Researcher: The target is a DUF768 domain-containing protein from Rhizobiaceae: MAKTDWPKEPLTSETMKMLDRILREWCAEQDCEPSSEAAIVQAKALIDWFEFGVRDEAELARLLRDELTTKQS
The starting binder is an antibody Fv: VH: EVQLQQSGPELVKPGASVKMSCKASGYTFTDHDMHWVKQKPGQGLEWIGYIDPENGKTKYNEKFKGKATLTSDKSSSTAYMELSSLASEDSAVYYCAREEFLFGRFYWGQGTLVTVSA VL: NIMMTQSPSSLAVSAGEKVTMSCKSSQSLLSDGSNINLLAWYQQKPGQSPKLLIYWASYRASGVPDRFTGSGSGTDFTLTISSVQAEDLAVYYCHQQYYGTTFGGGTKLEIK

The predicted pose of the binder on its target:
Amino acid sequence: MAKTDWPKEPLTSETMKMLDRILREWCAEQDCEPSSEAAIVQAKALIDWFEFGVRDEAELARLLRDELTTKQS
Amino acid sequence: EVQLQQSGPELVKPGASVKMSCKASGYTFTDHDMHWVKQKPGQGLEWIGYIDPENGKTKYNEKFKGKATLTSDKSSSTAYMELSSLASEDSAVYYCAREEFLFGRFYWGQGTLVTVSA
Amino acid sequence: NIMMTQSPSSLAVSAGEKVTMSCKSSQSLLSDGSNINLLAWYQQKPGQSPKLLIYWASYRASGVPDRFTGSGSGTDFTLTISSVQAEDLAVYYCHQQYYGTTFGGGTKLEIK
């Protein structure tokens, strides 16, 4: 299914808070700045997983840290 | 819900200083940079600088070094900006804005009007 | 030291018409590793603070009507309002956050 074939639902403010927290904690562990390429790549990956249907905070956090779950192409 | 409540309008004389506040609620204050933005009447948005409330680190637009001083108080979840040596060109609305870590989105306060009367 | 240039500086249209406005940056805002553009659009209605419409060039913020669409990549970006309504009277600003923070000069939209 093409990624533009159906309307995307905008993120709620609660969802934004959760995703923001996940990325912040990841960046702190990696000692990277939010404007770094590594952080931007992870931010996109986080959004892609969420849009894929992963909604649980712990699972999203695990996915960013788990090399066995690298991005699908 | 993220809220930034700014202090009320200020009418001040040339040469004076003013210190305004931005009280944050609805999020962890120390997790996000607080930016300040100037808007002269009928003009665009001009970035002043930011403060990291976690450690007090600041960064300023070169144009505002020596004019603006940014501080914050973790215990009250409040950011402050002091403007010194006020002149007519400093008359403007001043916004605080919280930067979101993930997207860099700004969540804006309602603005503080500063009027420098000759 | 990124320059952000918006055009036109102002325009007036009738309700129901389509509006297109441009934002150009002096450097690419495209992150190569993610294919994300770090460009946002804000709406500022008279007497109000700016409100986020679009982030990452094309992602609509929560509560923003479908008539607002962001597009473009690299250095050239567009905000489109498909059918303008009276409440869309505002100044629209683009905002880059890849190289520090820079706002465009704004596009003022009036409704006839």
Where do they meet?

Modeller: Along target helices spanning M16 to C27 and E37 to I47, plus loop residues L11 and P34 to S36. H: and L: mark the binder's heavy and light chains, each numbered sequentially; unprefixed residues are the target's. All structures and binding changes here are computed, with no lab measurement. Each trial is compared with the parent sequence, the best design so far.

Researcher: How do H:E100→T and H:L102→V in CDR-H3, with L:Y59→R in CDR-L2, affect recognition?

Modeller: Predicted recognition looks essentially the same, so the parent sequence stays. Threonine removes a like charge beside D20, and arginine forms a salt bridge with E51. The shorter valine loses L19 and the backbone hydrogen bond to D20, so gains and losses may cancel.

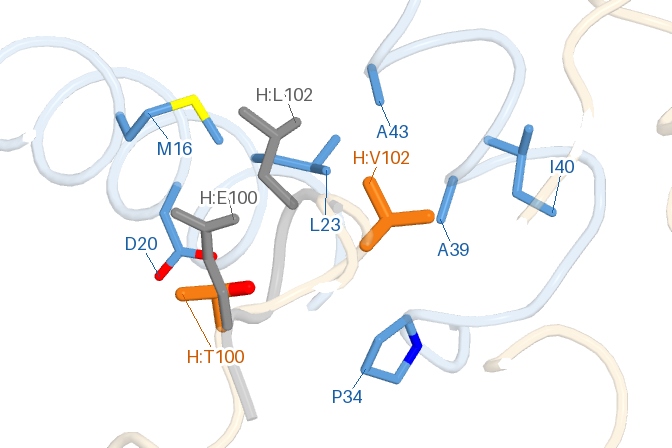
H:L102→V and H:E100→T near D20, L23 and A43, with old side chains gray, new ones orange and target residues blue. Each close-up shows one of several predicted models, with close polar atoms joined by dashes; the text goes by what most predictions agree on, which may be fewer bonds.

Researcher: What happens to affinity with L:S31→Y and L:G33→K in CDR-L1?

Modeller: Predicted affinity falls sharply. The serine hydrogen-bonds to E37 and touches I40, while the glycine grazes E37 and V41. The variant has no reliable placement, so contacts cannot explain the drop.

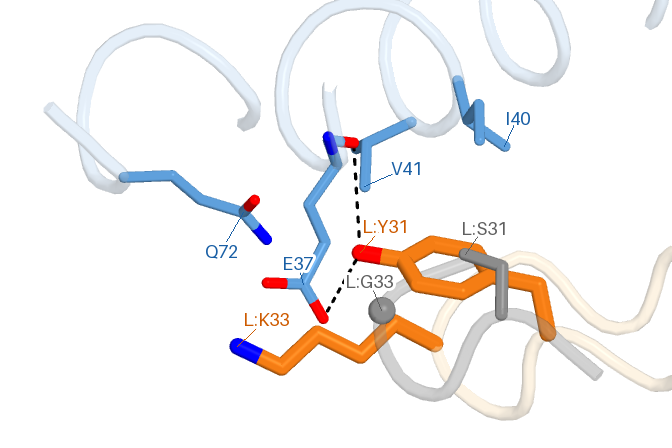
L:S31→Y and L:G33→K near E37, I40 and V41.

Researcher: Is H:F101→Y in CDR-H3, with L:L38→I in CDR-L1, an upgrade or a downgrade?

Modeller: A predicted upgrade, and both swaps carry forward. Tyrosine keeps phenylalanine's seat against L23, R24, C27 and P34, and its backbone bond to D20. Isoleucine still meets I40. Elsewhere, L:G33 gains a backbone bond to E37 and L:S62 reaches T12, though H:L102 leaves L23 and H:F103 leaves L11. A subtle repositioning may be responsible, but neither swap can be credited alone.

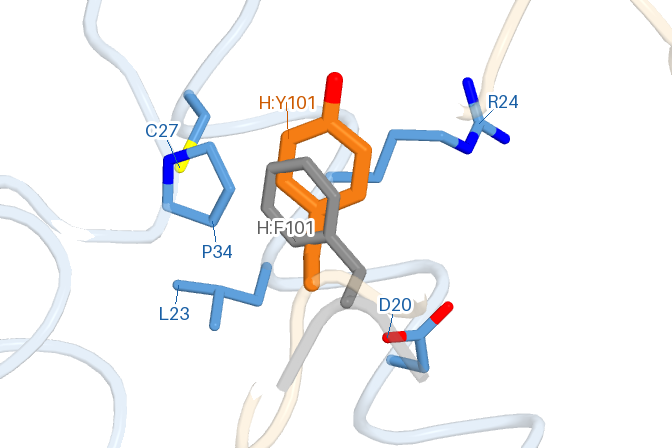
H:F101→Y among D20, L23, R24, C27 and P34.

Researcher: Do H:D31→Q in CDR-H1 and L:Y98→S in CDR-L3 improve binding?

Modeller: No, predicted binding is much worse, with no dependable pose. Neutral glutamine cannot keep the aspartate's salt bridge to R24, and serine is probably too short to replace tyrosine's contacts with E37 and I40. Either loss could matter.

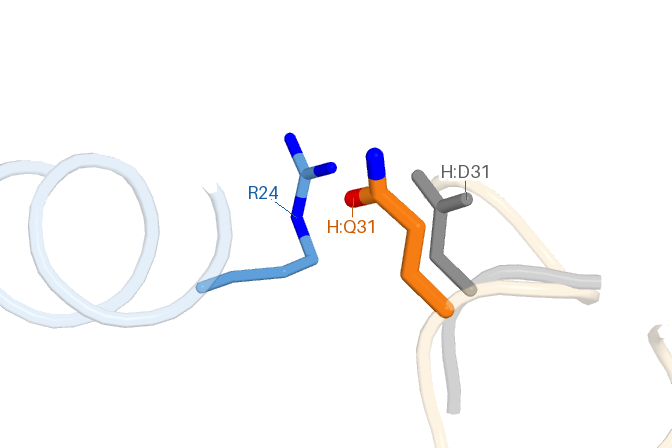
H:D31→Q beside R24, overlaid on the parent's pose.

Researcher: How does recognition respond to H:L102→V with L:S34→Q in CDR-L1?

Modeller: It suffers badly in the prediction, and the placement is uncertain. The leucine lies against L19 and D20, the serine against V41 and K44. Valine was tolerated earlier in different company, so either glutamine crowds the helix or the earlier swaps compensated for valine.

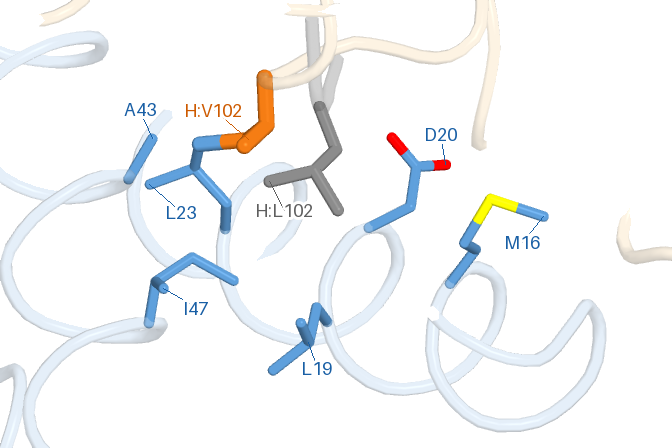
H:L102→V near L19, D20 and L23.

Researcher: What do H:L102→I and L:I38→V do to affinity?

Modeller: Modelled affinity falls steeply, and no trustworthy pose emerges. Both swaps stay hydrophobic, but isoleucine branches nearer the backbone, where leucine meets L19 and D20, and valine has less reach toward I40. Shape may matter as much as greasiness.

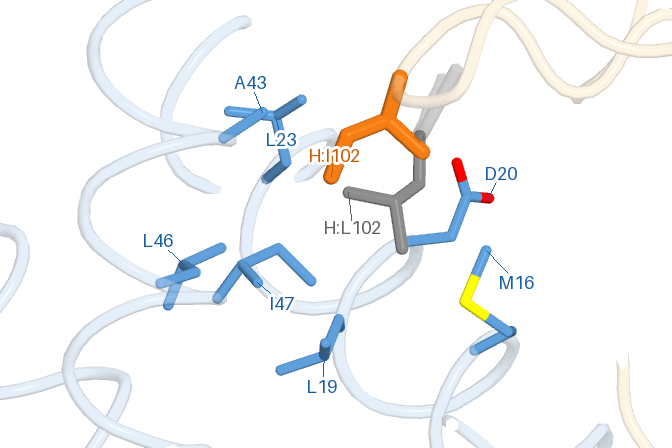
H:L102→I near L19, D20 and A43.

Researcher: Is H:Y101→L with H:R105→W, both in CDR-H3, a step up or down?

Modeller: A predicted step down. Leucine keeps most of tyrosine's contacts but misses C27, and tryptophan gives up arginine's contact with M16. Neighbouring H:L102 trades L19 and its D20 bond for I40. The loop seems to sit less well, despite H:H32 gaining a hydrogen bond to R24.

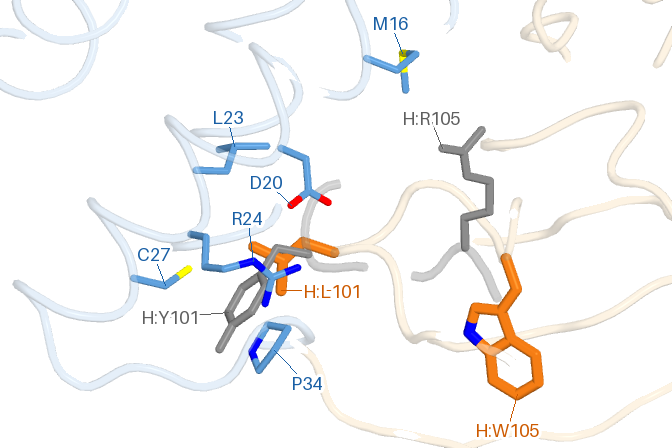
H:Y101→L and H:R105→W near M16, L23, C27 and P34.

Researcher: Does L:I36→V in CDR-L1, with L:Q97→L and L:Y98→G in CDR-L3, help binding?

Modeller: No, it is predicted to be far worse, without a credible docking. The isoleucine covers I40 and K44, the glutamine skims S35, and the tyrosine engages E37 and I40. Trimming two side chains around I40 is a plausible cause.

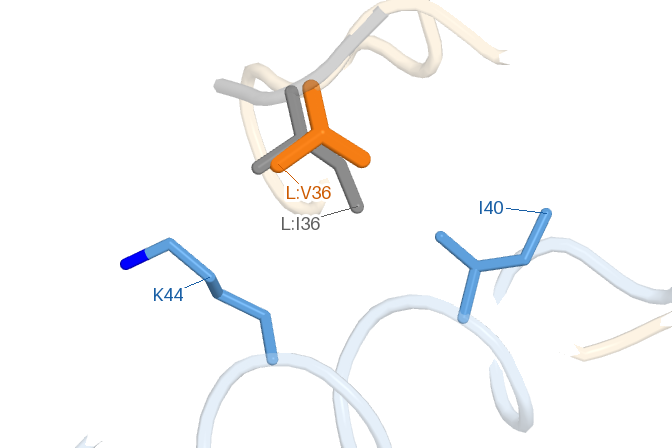
L:I36→V beside I40 and K44.

Researcher: What is the effect on recognition of H:F103→I in CDR-H3, L:S31→Y and L:I38→L?

Modeller: Predicted recognition improves, and all three enter the parent sequence. Where serine bonded to E37, tyrosine hydrogen-bonds to the S35 backbone and lies across S35, S36, E37 and I40. The restored leucine touches S35 as well as I40. Isoleucine keeps M16 but releases I47, while H:L102 picks up M16. Broader coverage around S35 may drive the gain, though the swaps are not separated.

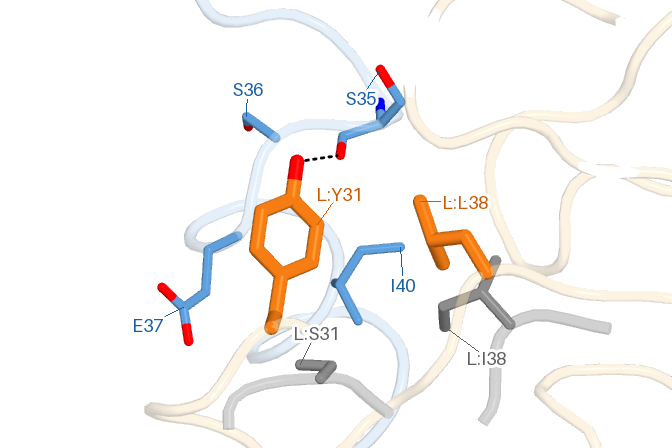
L:S31→Y and L:I38→L near S35, S36, E37 and I40.

Researcher: Where does affinity go with H:E100→L, L:G33→L and L:L38→R?

Modeller: Far down, in the prediction. H:L100 removes the like charge at D20 and touches M16, and L:L33 adds contact with E37. But L:R38 loses S35, L:Y31 loses S35 and S36 packing, and H:Y101 leaves C27. A long charged side chain near I40 may unsettle that fit.

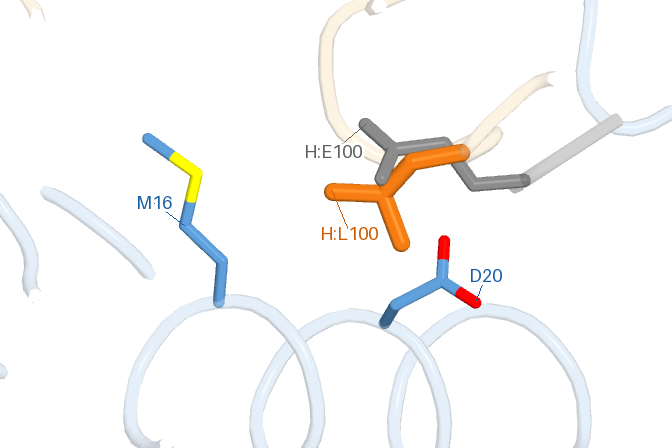
H:E100→L beside M16 and D20.

Researcher: Are H:D31→Y, L:G33→Y and L:L38→E together an upgrade or a downgrade?

Modeller: A large predicted downgrade. H:Y31 touches R24 without the salt bridge, and L:Y33 exchanges the backbone bond to E37 for contact with V41. L:E38 puts a charge against hydrophobic I40 and loses S35, while L:S34 loses its own E37 bond. Several losses probably add up.

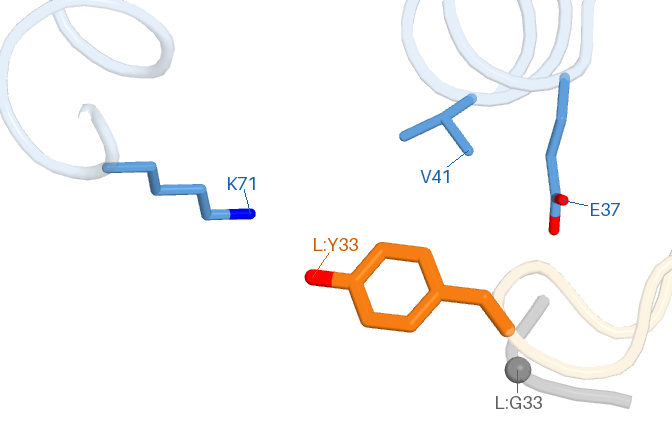
L:G33→Y near E37 and V41, with the old binder overlaid on the new pose.

Researcher: Is binding improved by H:I103→Y, L:G33→H and, in CDR-L2, L:W56→M?

Modeller: No, it is computed to be far worse, and the pose is unresolved. The isoleucine touches M16, the glycine bonds to E37, and tryptophan spans A43, K44 and I47. Flexible methionine may be a poor substitute for that broad ring, but the other swaps could contribute.

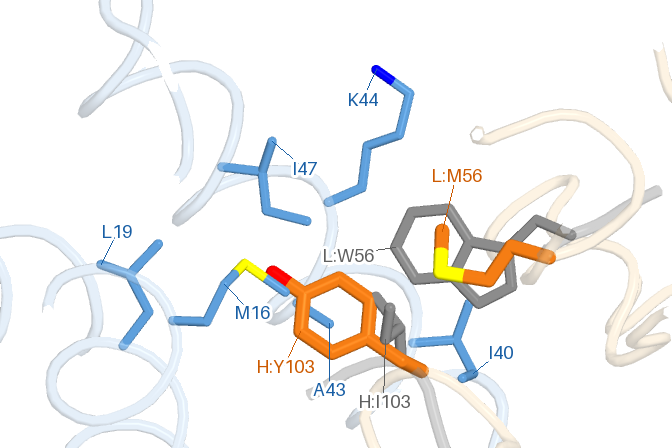
H:I103→Y and L:W56→M near M16, A43, K44 and I47, overlaid on the parent's pose.

Researcher: How do L:G33→K and L:Y98→R affect recognition?

Modeller: Modelled recognition improves, and both are kept. Lysine retains the backbone bond to E37 and also rests against that acidic residue, which may suit its positive charge. L:D32 gains a backbone bond to E37 as L:S34 loses one and meets V41. L:Y98 has by now no stable contact, nor does its replacement, so any benefit there would be indirect. L:K33 and L:Y31 did badly together in the starting design, which suggests that their surroundings matter.

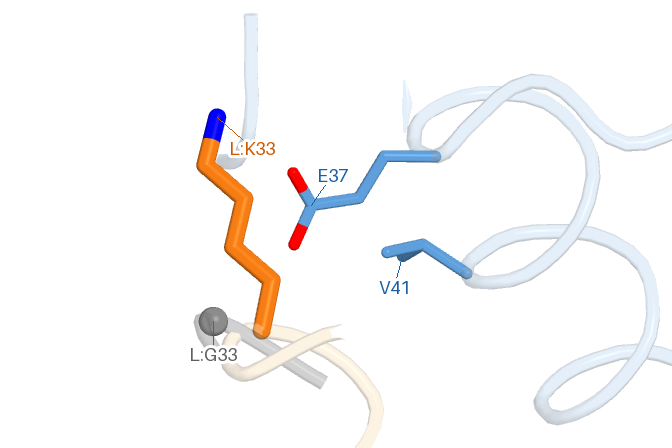
L:G33→K beside E37 and V41.

Researcher: What becomes of affinity with H:L102→Y and H:I103→P?

Modeller: Predicted affinity drops heavily, with no settled pose. The leucine now nestles among M16, L19, D20, A43 and I47, and the isoleucine touches M16. Tyrosine may be too bulky there, and proline may distort the backbone that bonds to D20.

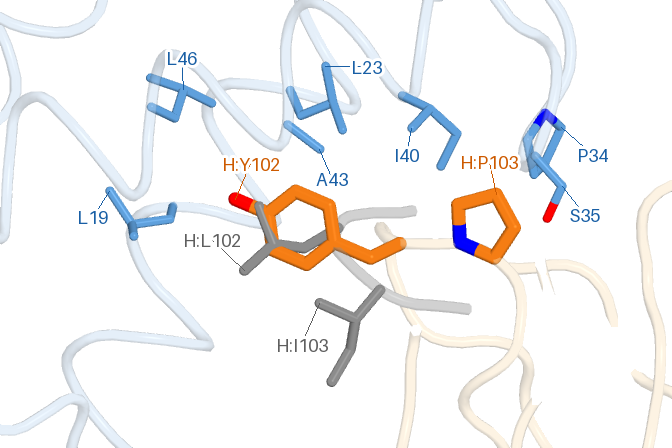
H:L102→Y and H:I103→P near L19, L23 and A43, overlaid on the parent's pose.

Researcher: Is H:D33→G in CDR-H1, with L:D32→N in CDR-L1, a gain or a loss?

Modeller: Neither; a predicted sideways move, leaving the parent sequence unchanged. Glycine gives up only a faint touch on P34. Asparagine keeps the bond to E37, which uses the backbone and so apparently needs no particular charge.

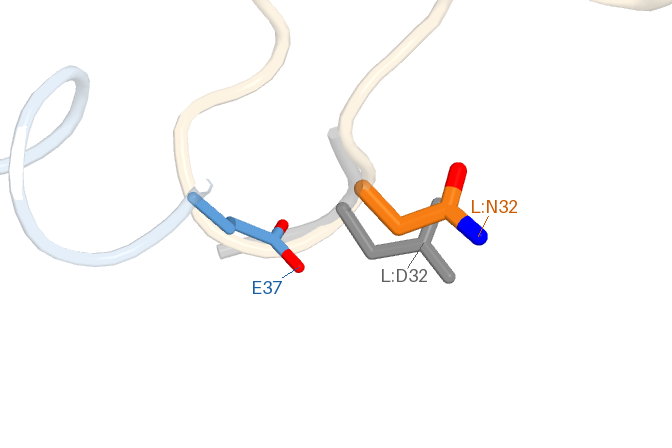
L:D32→N beside E37.

Researcher: Do H:L102→Y and L:I36→F strengthen binding?

Modeller: No, predicted binding is much weaker, and the arrangement is unreliable. Rings replace aliphatic side chains both between the helices and against I40 and K44. Tyrosine at H:102 has now fared badly with different partners, which suggests crowding without proving it.

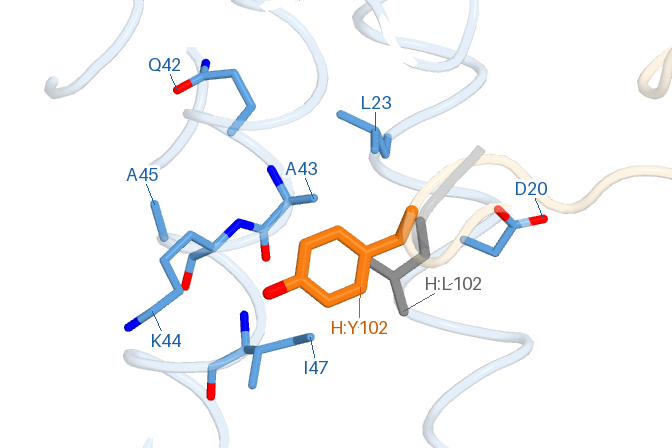
H:L102→Y near D20, A43 and I47, overlaid on the parent's pose.

Researcher: What do H:Y101→G and L:Y31→S mean for recognition?

Modeller: It is expected to suffer greatly. Glycine keeps the backbone bond to D20 but abandons L23, R24, C27 and P34. Serine loses S35, S36 and I40, and only brushes E37. The backbone bond apparently cannot make up for both rings.

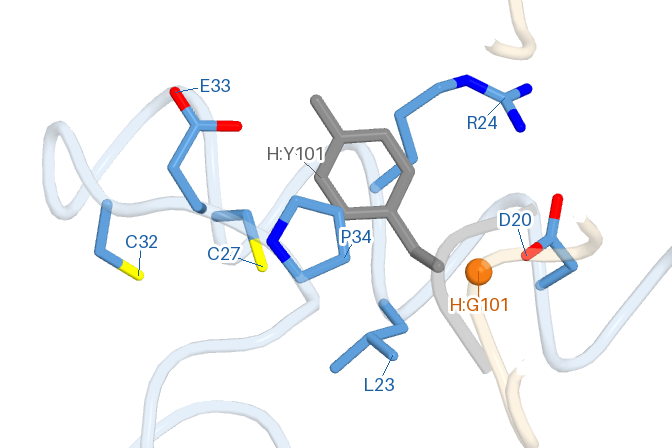
H:Y101→G among D20, L23, R24, C27 and P34.

Researcher: What happens to affinity with H:Y101→F, H:L102→A and L:Y31→S?

Modeller: Computed affinity falls a long way. Phenylalanine preserves tyrosine's contacts, so it is the least likely cause. Alanine keeps the D20 bond but loses all of leucine's packing, and serine offers just a hydrogen bond to E37. Lost hydrophobic coverage probably explains it.

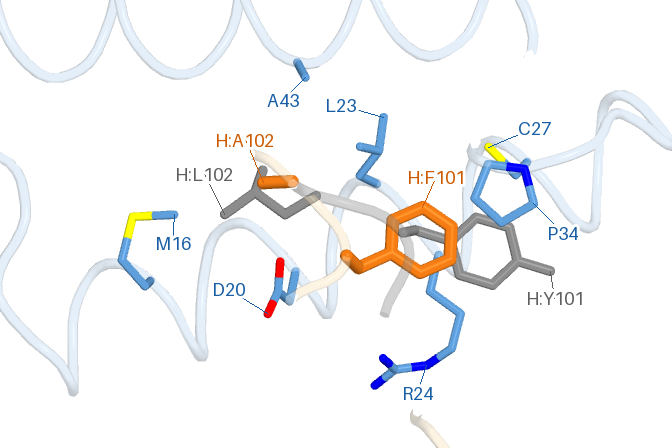
H:Y101→F and H:L102→A near M16, D20, L23 and A43.

Researcher: Which design comes out best?

Modeller: The one carrying H:F101→Y, H:F103→I, L:S31→Y, L:G33→K and L:Y98→R. It is predicted to bind far better than the start, with a confidently modelled interface.
Its sequence is: VH: EVQLQQSGPELVKPGASVKMSCKASGYTFTDHDMHWVKQKPGQGLEWIGYIDPENGKTKYNEKFKGKATLTSDKSSSTAYMELSSLASEDSAVYYCAREEYLIGRFYWGQGTLVTVSA VL: NIMMTQSPSSLAVSAGEKVTMSCKSSQSLLYDKSNINLLAWYQQKPGQSPKLLIYWASYRASGVPDRFTGSGSGTDFTLTISSVQAEDLAVYYCHQQRYGTTFGGGTKLEIK

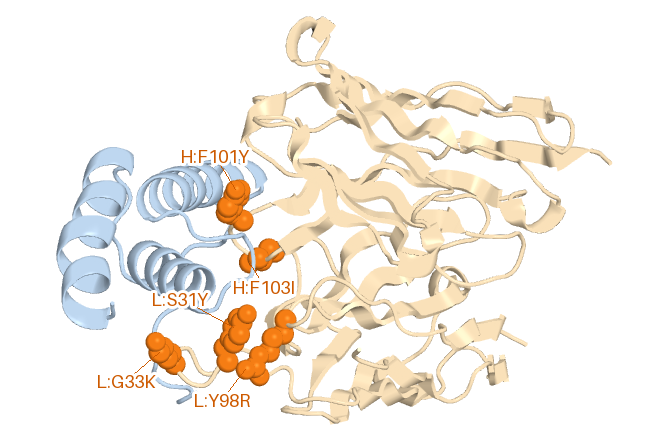
The final complex, with the target pale blue, the binder pale orange and side chains that differ from the start as orange spheres.

Researcher: What does this target want from a binder?

Modeller: Every trial combines swaps, so single-position preferences are inferences. In CDR-H3, the predictions favor an aromatic at H:101 against L23, R24, C27 and P34, and leucine at H:102 between the helices, both with backbone bonds to D20. Isoleucine at H:103 covers M16, and acidic H:D31 pairs with R24.

In the light chain, they favor tyrosine at L:31 across S35 to I40, and backbone bonds to E37 from L:32 and L:33, with lysine at the latter in this setting. They also favor aliphatic residues at L:36 and L:38 around I40, and tryptophan at L:56 over A43, K44 and I47.

They argue against charges at L:38, stripping away those rings, or losing the R24 salt bridge. Replacing H:L102 never yields a predicted gain, and only valine, in one combination, breaks even.